# Designing a minibinder against a bacterial ArsR family regulator

The target is a DNA-binding transcriptional regulator of the ArsR family: MTSSEERAGQDAEARADAFFHALADRTRRDILRRVLAGEHSVSTLAERYDMSFAAVQKHVAVLERAGLLTKRRVGRQALATGDVEAVRSMSAMLTELEGIWRGRVARMDDLLAEPSGPAAITEETTTAAPTTEKD

The starting binder is an 89-residue, four-helix protein: SSIIRQRAVLSAFLTLLEAKRERMEAEGEASSEDRRRAERLRDEVEYAKENVGEDEEAVESAFSAAMEFLYEDETTADILDILLSVLNQ

Backbone model:
């Protein structure tokens, strides 16, 4: 593995760790769902929760540091938008691993369904160690 | 690329497993069996992560066991549901 590949792997792992740590809190998960569905000011987000504005700001900051949302300033307001591409990138990694597993199960089913397939493999199981070898 | 992505998913599972362990301890509800199960799974996932591309059976086993265990946890299942909701599938 090259140094460039090693760094890319470490960055991906760090990003995954940060994503899941940020989502351990129920309020942060709810905030993320809302900002993925549309842009919200931090003040309008704060109106939805029974906590102080400062507490909501802390949750938003945790999500922002984890790369799950971005903020932009419009006048005196901070508008938060979920980072759909960052979330989709993480989701794609999970789906890729699931797809590898599903592909292996499908191939196994195909082998079991083909009676004319690897006859040699079948006979292998019945002849424990016949390589007397000549080796 | 595929190796990097598989390692990242397994790393995420370690993070989720640690978060679940912390919740179990904070709530004081973890049985000794649950703690041992979580510890064995963490070790299995760590081994699989270190051996992606070399021990495919270990990766498959760790992935299956981790998914089963993590979906038993409401917090973790909710996290996974959010991640899956942004895919057009």
């Amino acid at each position: 593995m090259t140094s460039s590949e090693e760094r890319a792997g470490q960055d991906a792992e760090a990003r995954a760790d940060a994503f899941f740590h940020a989502l351990a809190d129920r309020t942060r998960r709810d905030i993320l769902r809302r900002v993925l569905a549309g842009e919200h000011s931090v003040s309008t987000l704060a109106e939805r929760y029974d906590m102080s504005f400062a507490a909501v700001q802390k949750h938003v900051a945790v999500l922002e540091r984890a790369g799950l949302l971005t903020k932009r300033r419009v006048g005196r307001q901070a508008l938060a938008t979920g980072d759909v591409e960052a979330v989709r990138s993480m989701s794609a990694m999970l789906t890729e691993l699931e797809g590898i597993w599903r592909g292996r199960v499908a191939r196994m089913d195909d082998l079991l369904a083909e009676p004319s397939g690897p006859a040699a493999i079948t006979e292998e199981t019945t002849t424990a160690a016949p390589t007397t070898e000549k080796d | 690329s595929s190796i990097i992505r598989q390692r990242a998913v397994l790393s995420a599972f370690l993070t989720l497993l640690e978060a679940k362990r912390e919740r179990m301890e904070a709530e004081g509800e973890a049985s000794s069996e649950d703690r041992r199960r979580a510890e064995r799974l963490r070790d299995e996932v760590e081994y699989a992560k270190e051996n992606v591309g070399e021990d495919e059976e270990a990766v498959e086993s760790a992935f299956s066991a981790a998914m089963e265990f993590l979906y038993e946890d409401e917090t973790t299942a909710d996290i996974l549901d959010i991640l899956l909701s942004v895919l057009n599938q």

The site runs across the target's helices, where hydrophobic residues such as Phe20, Leu94 and Leu97 lie among charged ones such as Asp17, Arg29 and Arg104. Below, substitutions and numbered positions belong to the binder, while three-letter residue names belong to the target unless marked otherwise.

Each round modifies the template, the best design so far. All structures and outcomes are computed predictions, and experiments might disagree.

1. Do Q6N, S11Y, K49A and E60W compromise binding? The original side chains meet Leu97, Glu13 and Asp17, Glu13 again, and Arg104, respectively. Yes, predicted binding is far weaker. No reliable pose emerges, so the loss of two salt-bridging residues is only one possible cause.

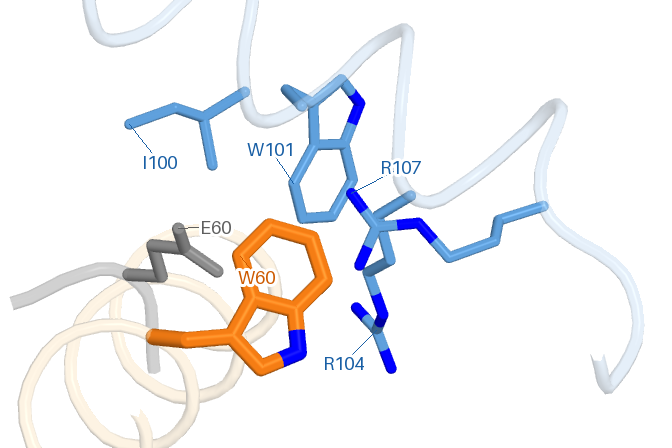
E60W near Trp101 and Arg104, with the old side chain gray, the new one orange and target residues blue. Dashes in these pictures mark polar contacts in a single prediction; the text goes by what most predictions agree on, which may be fewer bonds.

2. What happens with R5F, K49R, E60K and L83F? The first three replace salt-bridge partners of Glu96, Glu13 and Arg104, while position 83 rests on Phe20 and Met90. Modelled binding is roughly unchanged, and the template stays. The phenylalanine at 83 reaches further, to residues including Phe19, Leu23 and Leu94, perhaps offsetting the lost bridges.

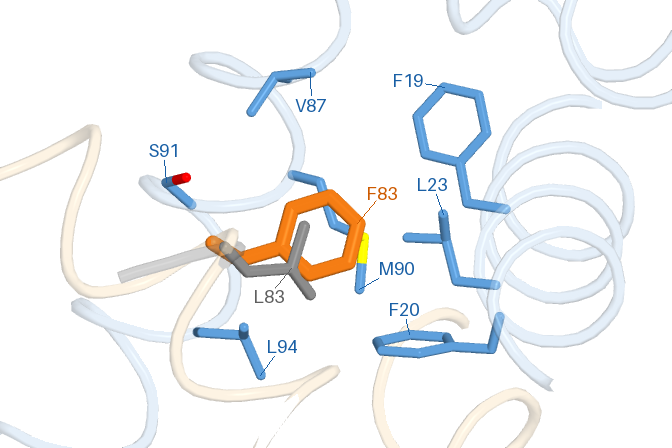
L83F among Phe19, Phe20, Leu23, Met90 and Leu94.

3. Does S11T gain or lose affinity, given that the serine touches Glu13 and hydrogen-bonds to Asp17? Neither: predicted affinity is conserved. Threonine keeps only the Glu13 contact, suggesting that the hydrogen bond contributes little.

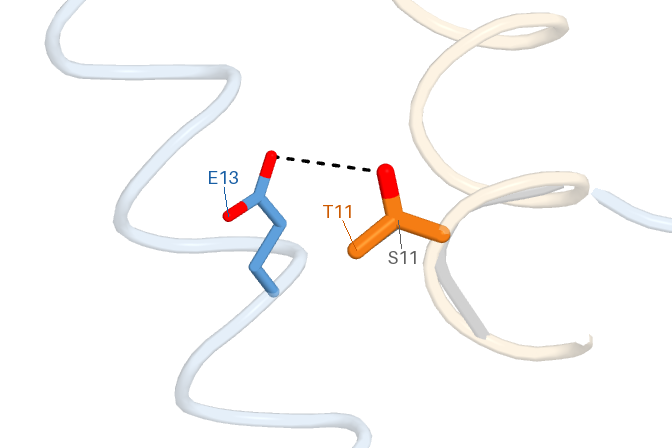
S11T beside Glu13, with the old binder overlaid on the new pose.

4. Does V86L, replacing a helix 4 valine that lies against Val87 and Arg88, leave affinity intact? Yes, computed affinity holds. Leucine trades Arg88 for Leu36, apparently an even exchange.

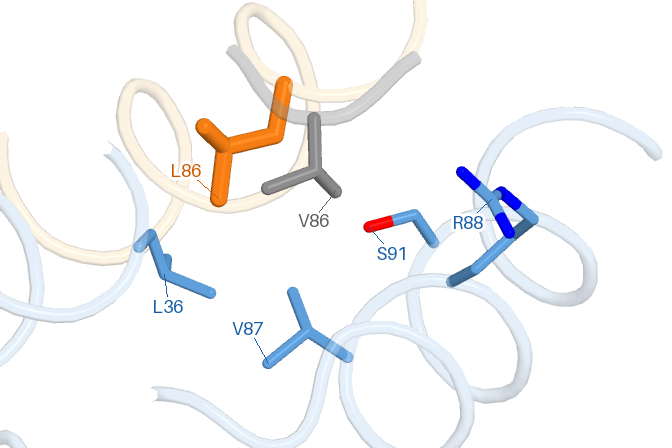
V86L near Leu36, Val87 and Arg88.

5. Is binding compromised by R7Q, A8L, L16R and I82V? In order, the old residues graze Glu13, touch Ala12, cover Phe20 and lie along Arg29 and Arg33. Yes, predicted binding falls sharply, leaving no trustworthy pose. Crowding at position 8 or a charge beside Phe20 could be responsible, but neither is tested alone.

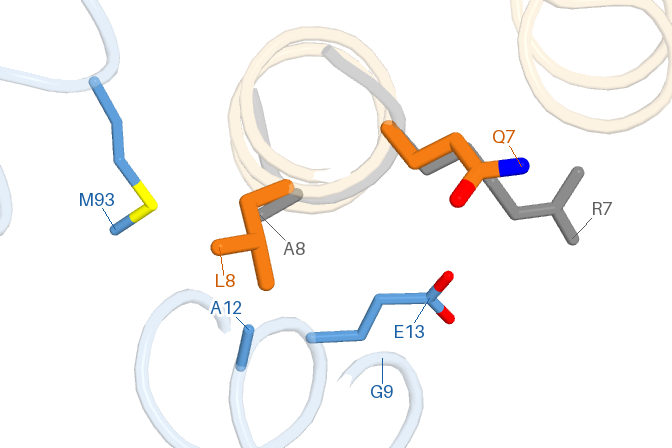
A8L and R7Q near Ala12 and Glu13, with the variant overlaid on the earlier pose.

6. What follows from R5T and S11A, which replace a salt bridge to Glu96 and a hydrogen bond to Asp17? Modelled binding hardly moves. Threonine hydrogen-bonds to Glu96 and retains contact with Met93, which may compensate. Alanine still touches Glu13, and the serine's hydrogen bond again looks dispensable.

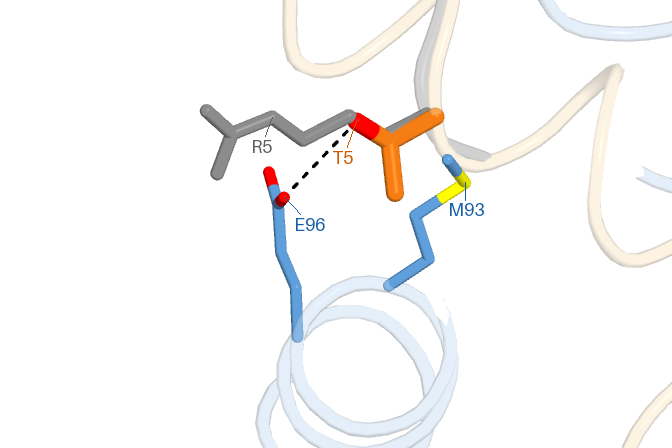
R5T beside Met93 and Glu96.

7. Is affinity gained or lost with A12G and A77R? The alanine at 12 sits against Phe20, while the one at 77 has no lasting target contact. Predicted affinity rises greatly, and this becomes the template. Glycine only brushes Ala16, Asp17 and Phe20, arginine finds no steady partner, and binder Glu74 gains a salt bridge to Arg26. Removing the methyl group may let helix 1 settle better, but the substitutions cannot be credited separately.

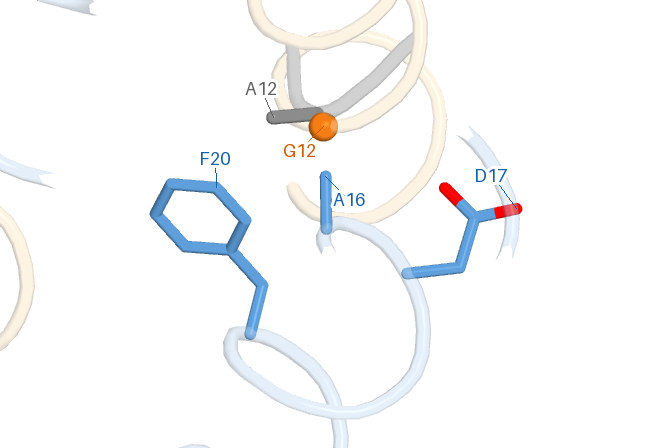
A12G facing Ala16, Asp17 and Phe20.

8. Does affinity survive A8F and G12Y, where alanine touches Ala12 and glycine skims Ala16, Asp17 and Phe20? No, computed affinity drops steeply. Tyrosine meets Ala16, phenylalanine scarcely reaches Met93, and the pose shifts, losing contacts with Gly9, Asp17 and Arg104. This face of helix 1 probably lacks room for the rings.

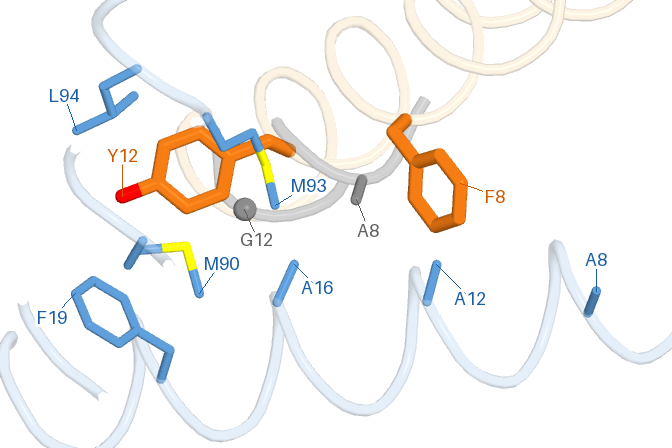
G12Y and A8F near Ala12, Ala16 and Met93.

9. Do E68D, D78E, L84Y and L87Y weaken binding? Position 78 bridges Arg29 and Arg33, 87 touches Ser91, and the others have no steady partner. No, predicted binding matches the template, which stays. Glutamate keeps only the Arg29 bridge, and the tyrosine at 87 merely grazes Arg88. The tyrosine at 84 meets Leu94 and hydrogen-bonds to Glu98, possibly balancing those losses.

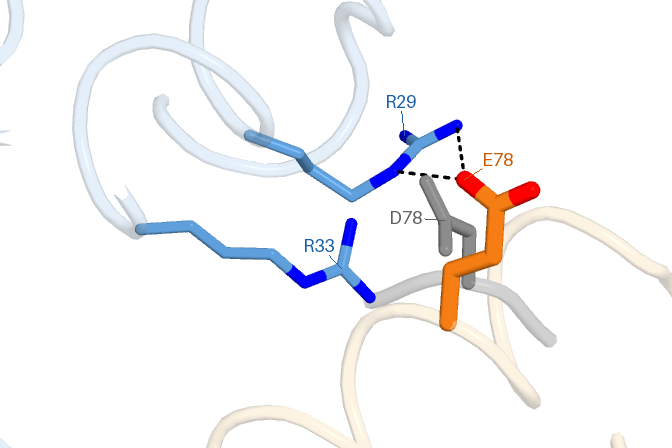
D78E beside Arg29 and Arg33.

10. What happens with F13N, I79V, L84I and L87N? Position 13 touches Leu94, 79 touches Phe20 and Leu23, 84 has no regular partner, and 87 meets Ser91. Modelled binding stays about level. The Leu94 contact goes and position 84 remains unengaged, but valine keeps both partners and the asparagine at 87 hydrogen-bonds to Ser91, which may limit the cost.

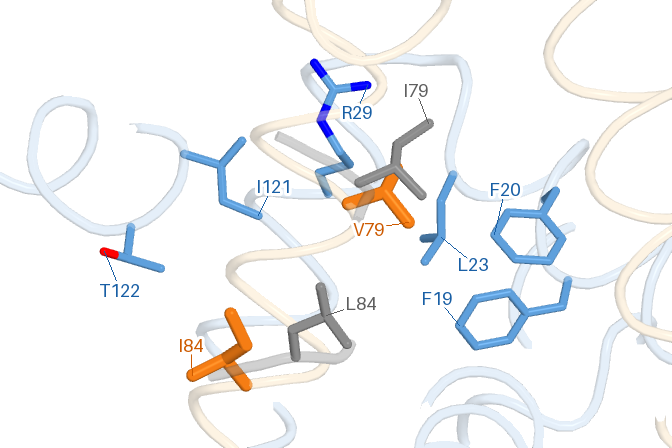
I79V and L84I with Phe20 and Leu23, the old binder overlaid on the new pose.

11. Do G12W and L84Y gain or lose affinity, replacing the glycine near Ala16 and a leucine without steady target contact? They lose predicted affinity. Tryptophan reaches Ala16, Phe20, Met90, Met93 and Leu94, but binder positions 4, 8 and 11 lose contacts. Since tyrosine behaves as in round 9, bulk at 12 is the likelier culprit.

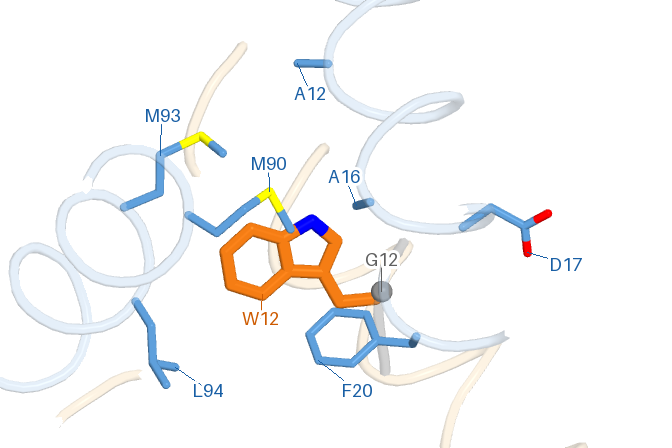
G12W among Ala16, Phe20, Met90, Met93 and Leu94.

12. Is affinity intact after S11K, L16I, D78R and I82Q? The first two positions contact Glu13, Asp17 and Phe20, and the other two contact Arg29 and Arg33. No, computed affinity falls a long way, with no dependable pose. Repulsion between position 78 and the target's arginines plausibly contributes.

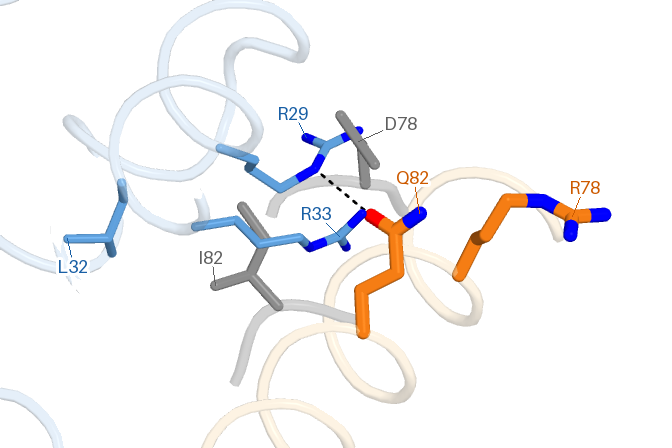
I82Q and D78R near Arg29, Leu32 and Arg33.

13. Do K49V and E56L, replacing salt-bridge partners of Glu13 and Arg104, compromise binding? No, predicted binding is comparable. Neither new side chain holds a target contact, so these bridges seem to matter little, though new contacts elsewhere with Glu96 and Ile100 may compensate.

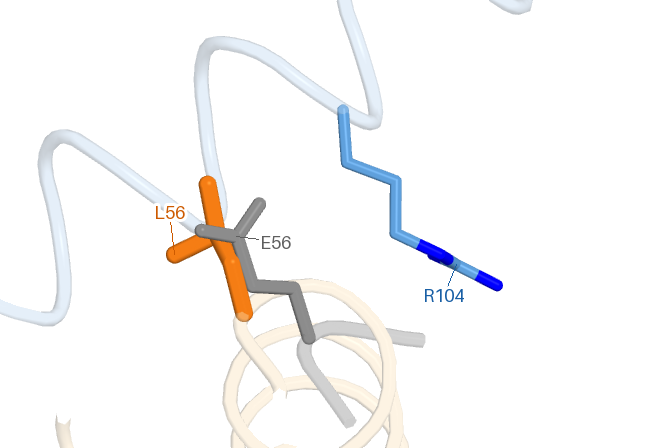
E56L near Arg104.

14. What does D78R do alone, in place of the aspartate that pairs with Arg29 and Arg33? Modelled binding gets weaker. The new arginine hardly reaches either, and binder Glu74 loses its bridge to Arg26. Glutamate is tolerated here in round 9, which suggests that this positive patch prefers an acid.

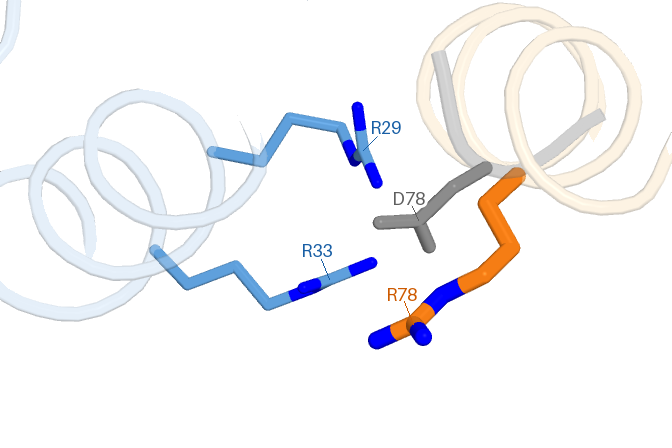
D78R beside Arg29 and Arg33.

15. Does T75D, replacing a helix 4 threonine that leans on Arg29, gain or lose affinity? It gains predicted affinity and joins the template. Aspartate forms salt bridges with Arg26 and Arg29, so better charge pairing is the likely reason.

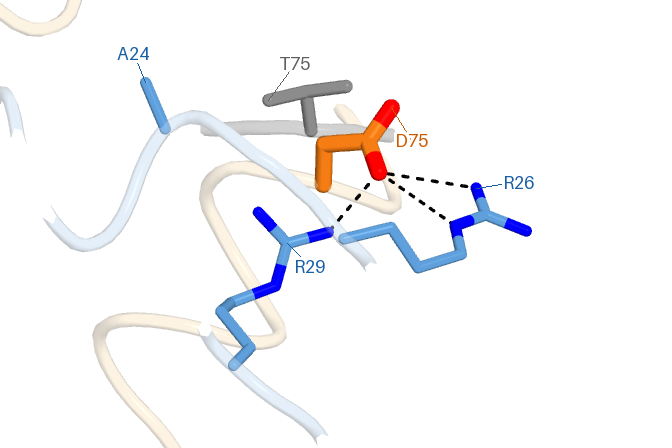
T75D near Ala24, Arg26 and Arg29.

16. Do L16R and D75N preserve affinity when they replace the leucine on Phe20 and the aspartate bridging Arg26 and Arg29? No, computed affinity drops heavily. Asparagine hydrogen-bonds to Arg29 but forms no salt bridges. Arginine still lies on Phe20, while binder Leu83 loses that contact. Both the missing acid and the disturbed hydrophobic packing may contribute.

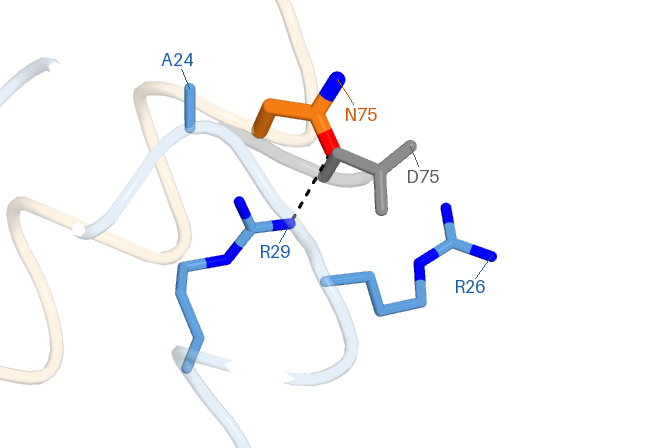
D75N near Ala24, Arg26 and Arg29.

17. Do K20A, A30S, V59L and L84Y, all at positions without steady target contact, compromise binding? No, predicted binding improves, and all four enter the template. Leucine now reaches Leu97 from helix 3, while tyrosine rests on Leu94 and hydrogen-bonds to Glu98. Positions 20 and 30 remain unengaged. The wider interface probably helps, but L84Y also appears in rounds 9 and 11 without a net gain, so it cannot take sole credit.

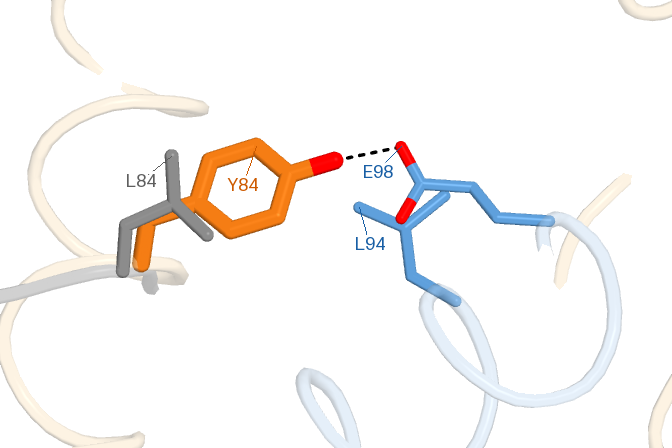
L84Y beside Leu94 and Glu98.

18. What happens with R7Q, V9Y, E60M and S64Q? Position 7 grazes Glu13, 9 nestles against Met93, Leu94 and Leu97, 60 bonds to Trp101 and Arg104, and 64 touches Trp101. Modelled binding gets much weaker. Tyrosine adds Phe20, but binder Phe13 loses Leu94. Methionine keeps its neighbours without the polar bonds, and both glutamines make only glancing contact. Crowding at 9 and lost bonding at 60 are both plausible causes.

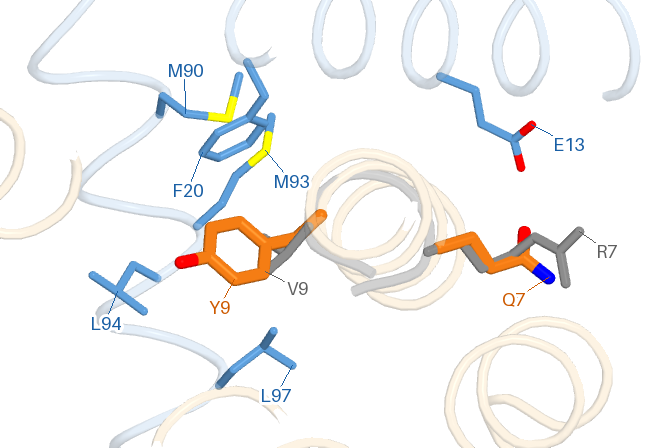
V9Y and R7Q near Glu13, Phe20, Met93, Leu94 and Leu97.

The best design comes from round 17 and is predicted to bind far better than the start. It carries A12G, K20A, A30S, V59L, T75D, A77R and L84Y: SSIIRQRAVLSGFLTLLEAARERMEAEGESSSEDRRRAERLRDEVEYAKENVGEDEEALESAFSAAMEFLYEDEDTRDILDILYSVLNQ

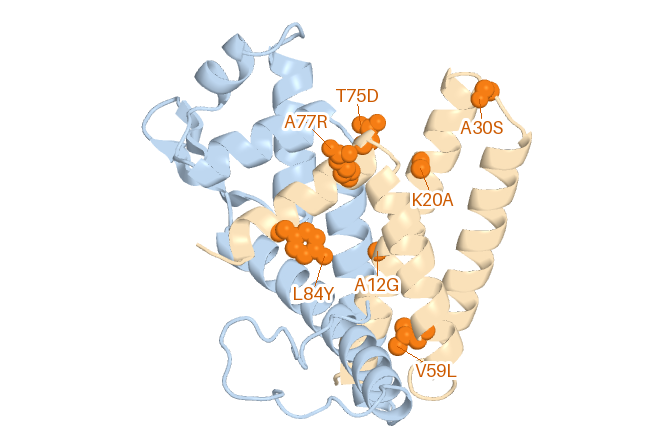
The final complex, with the target pale blue, the binder pale orange and side chains that differ from the start as orange spheres.

The predictions favor a binder with a snug hydrophobic center. Binder Leu16, Ile79 and Leu83 gather around the target's Phe20, while binder Val9, Leu59, Phe63 and Tyr84 cover the surface around Leu94 and Leu97. Small residues are favored at positions 8 and 12, where helix 1 passes close to the target. The clearest single-substitution evidence supports acids at 75 and 78, facing the patch formed by Arg26, Arg29 and Arg33.

Positions 5, 11, 49, 56 and 86 tolerate some change. The things to avoid are aromatic bulk at 12 and positive charge at 78. Large residues at 8 or 9 and arginine at 16 also accompany much weaker predicted binding, though each is tested only alongside other substitutions.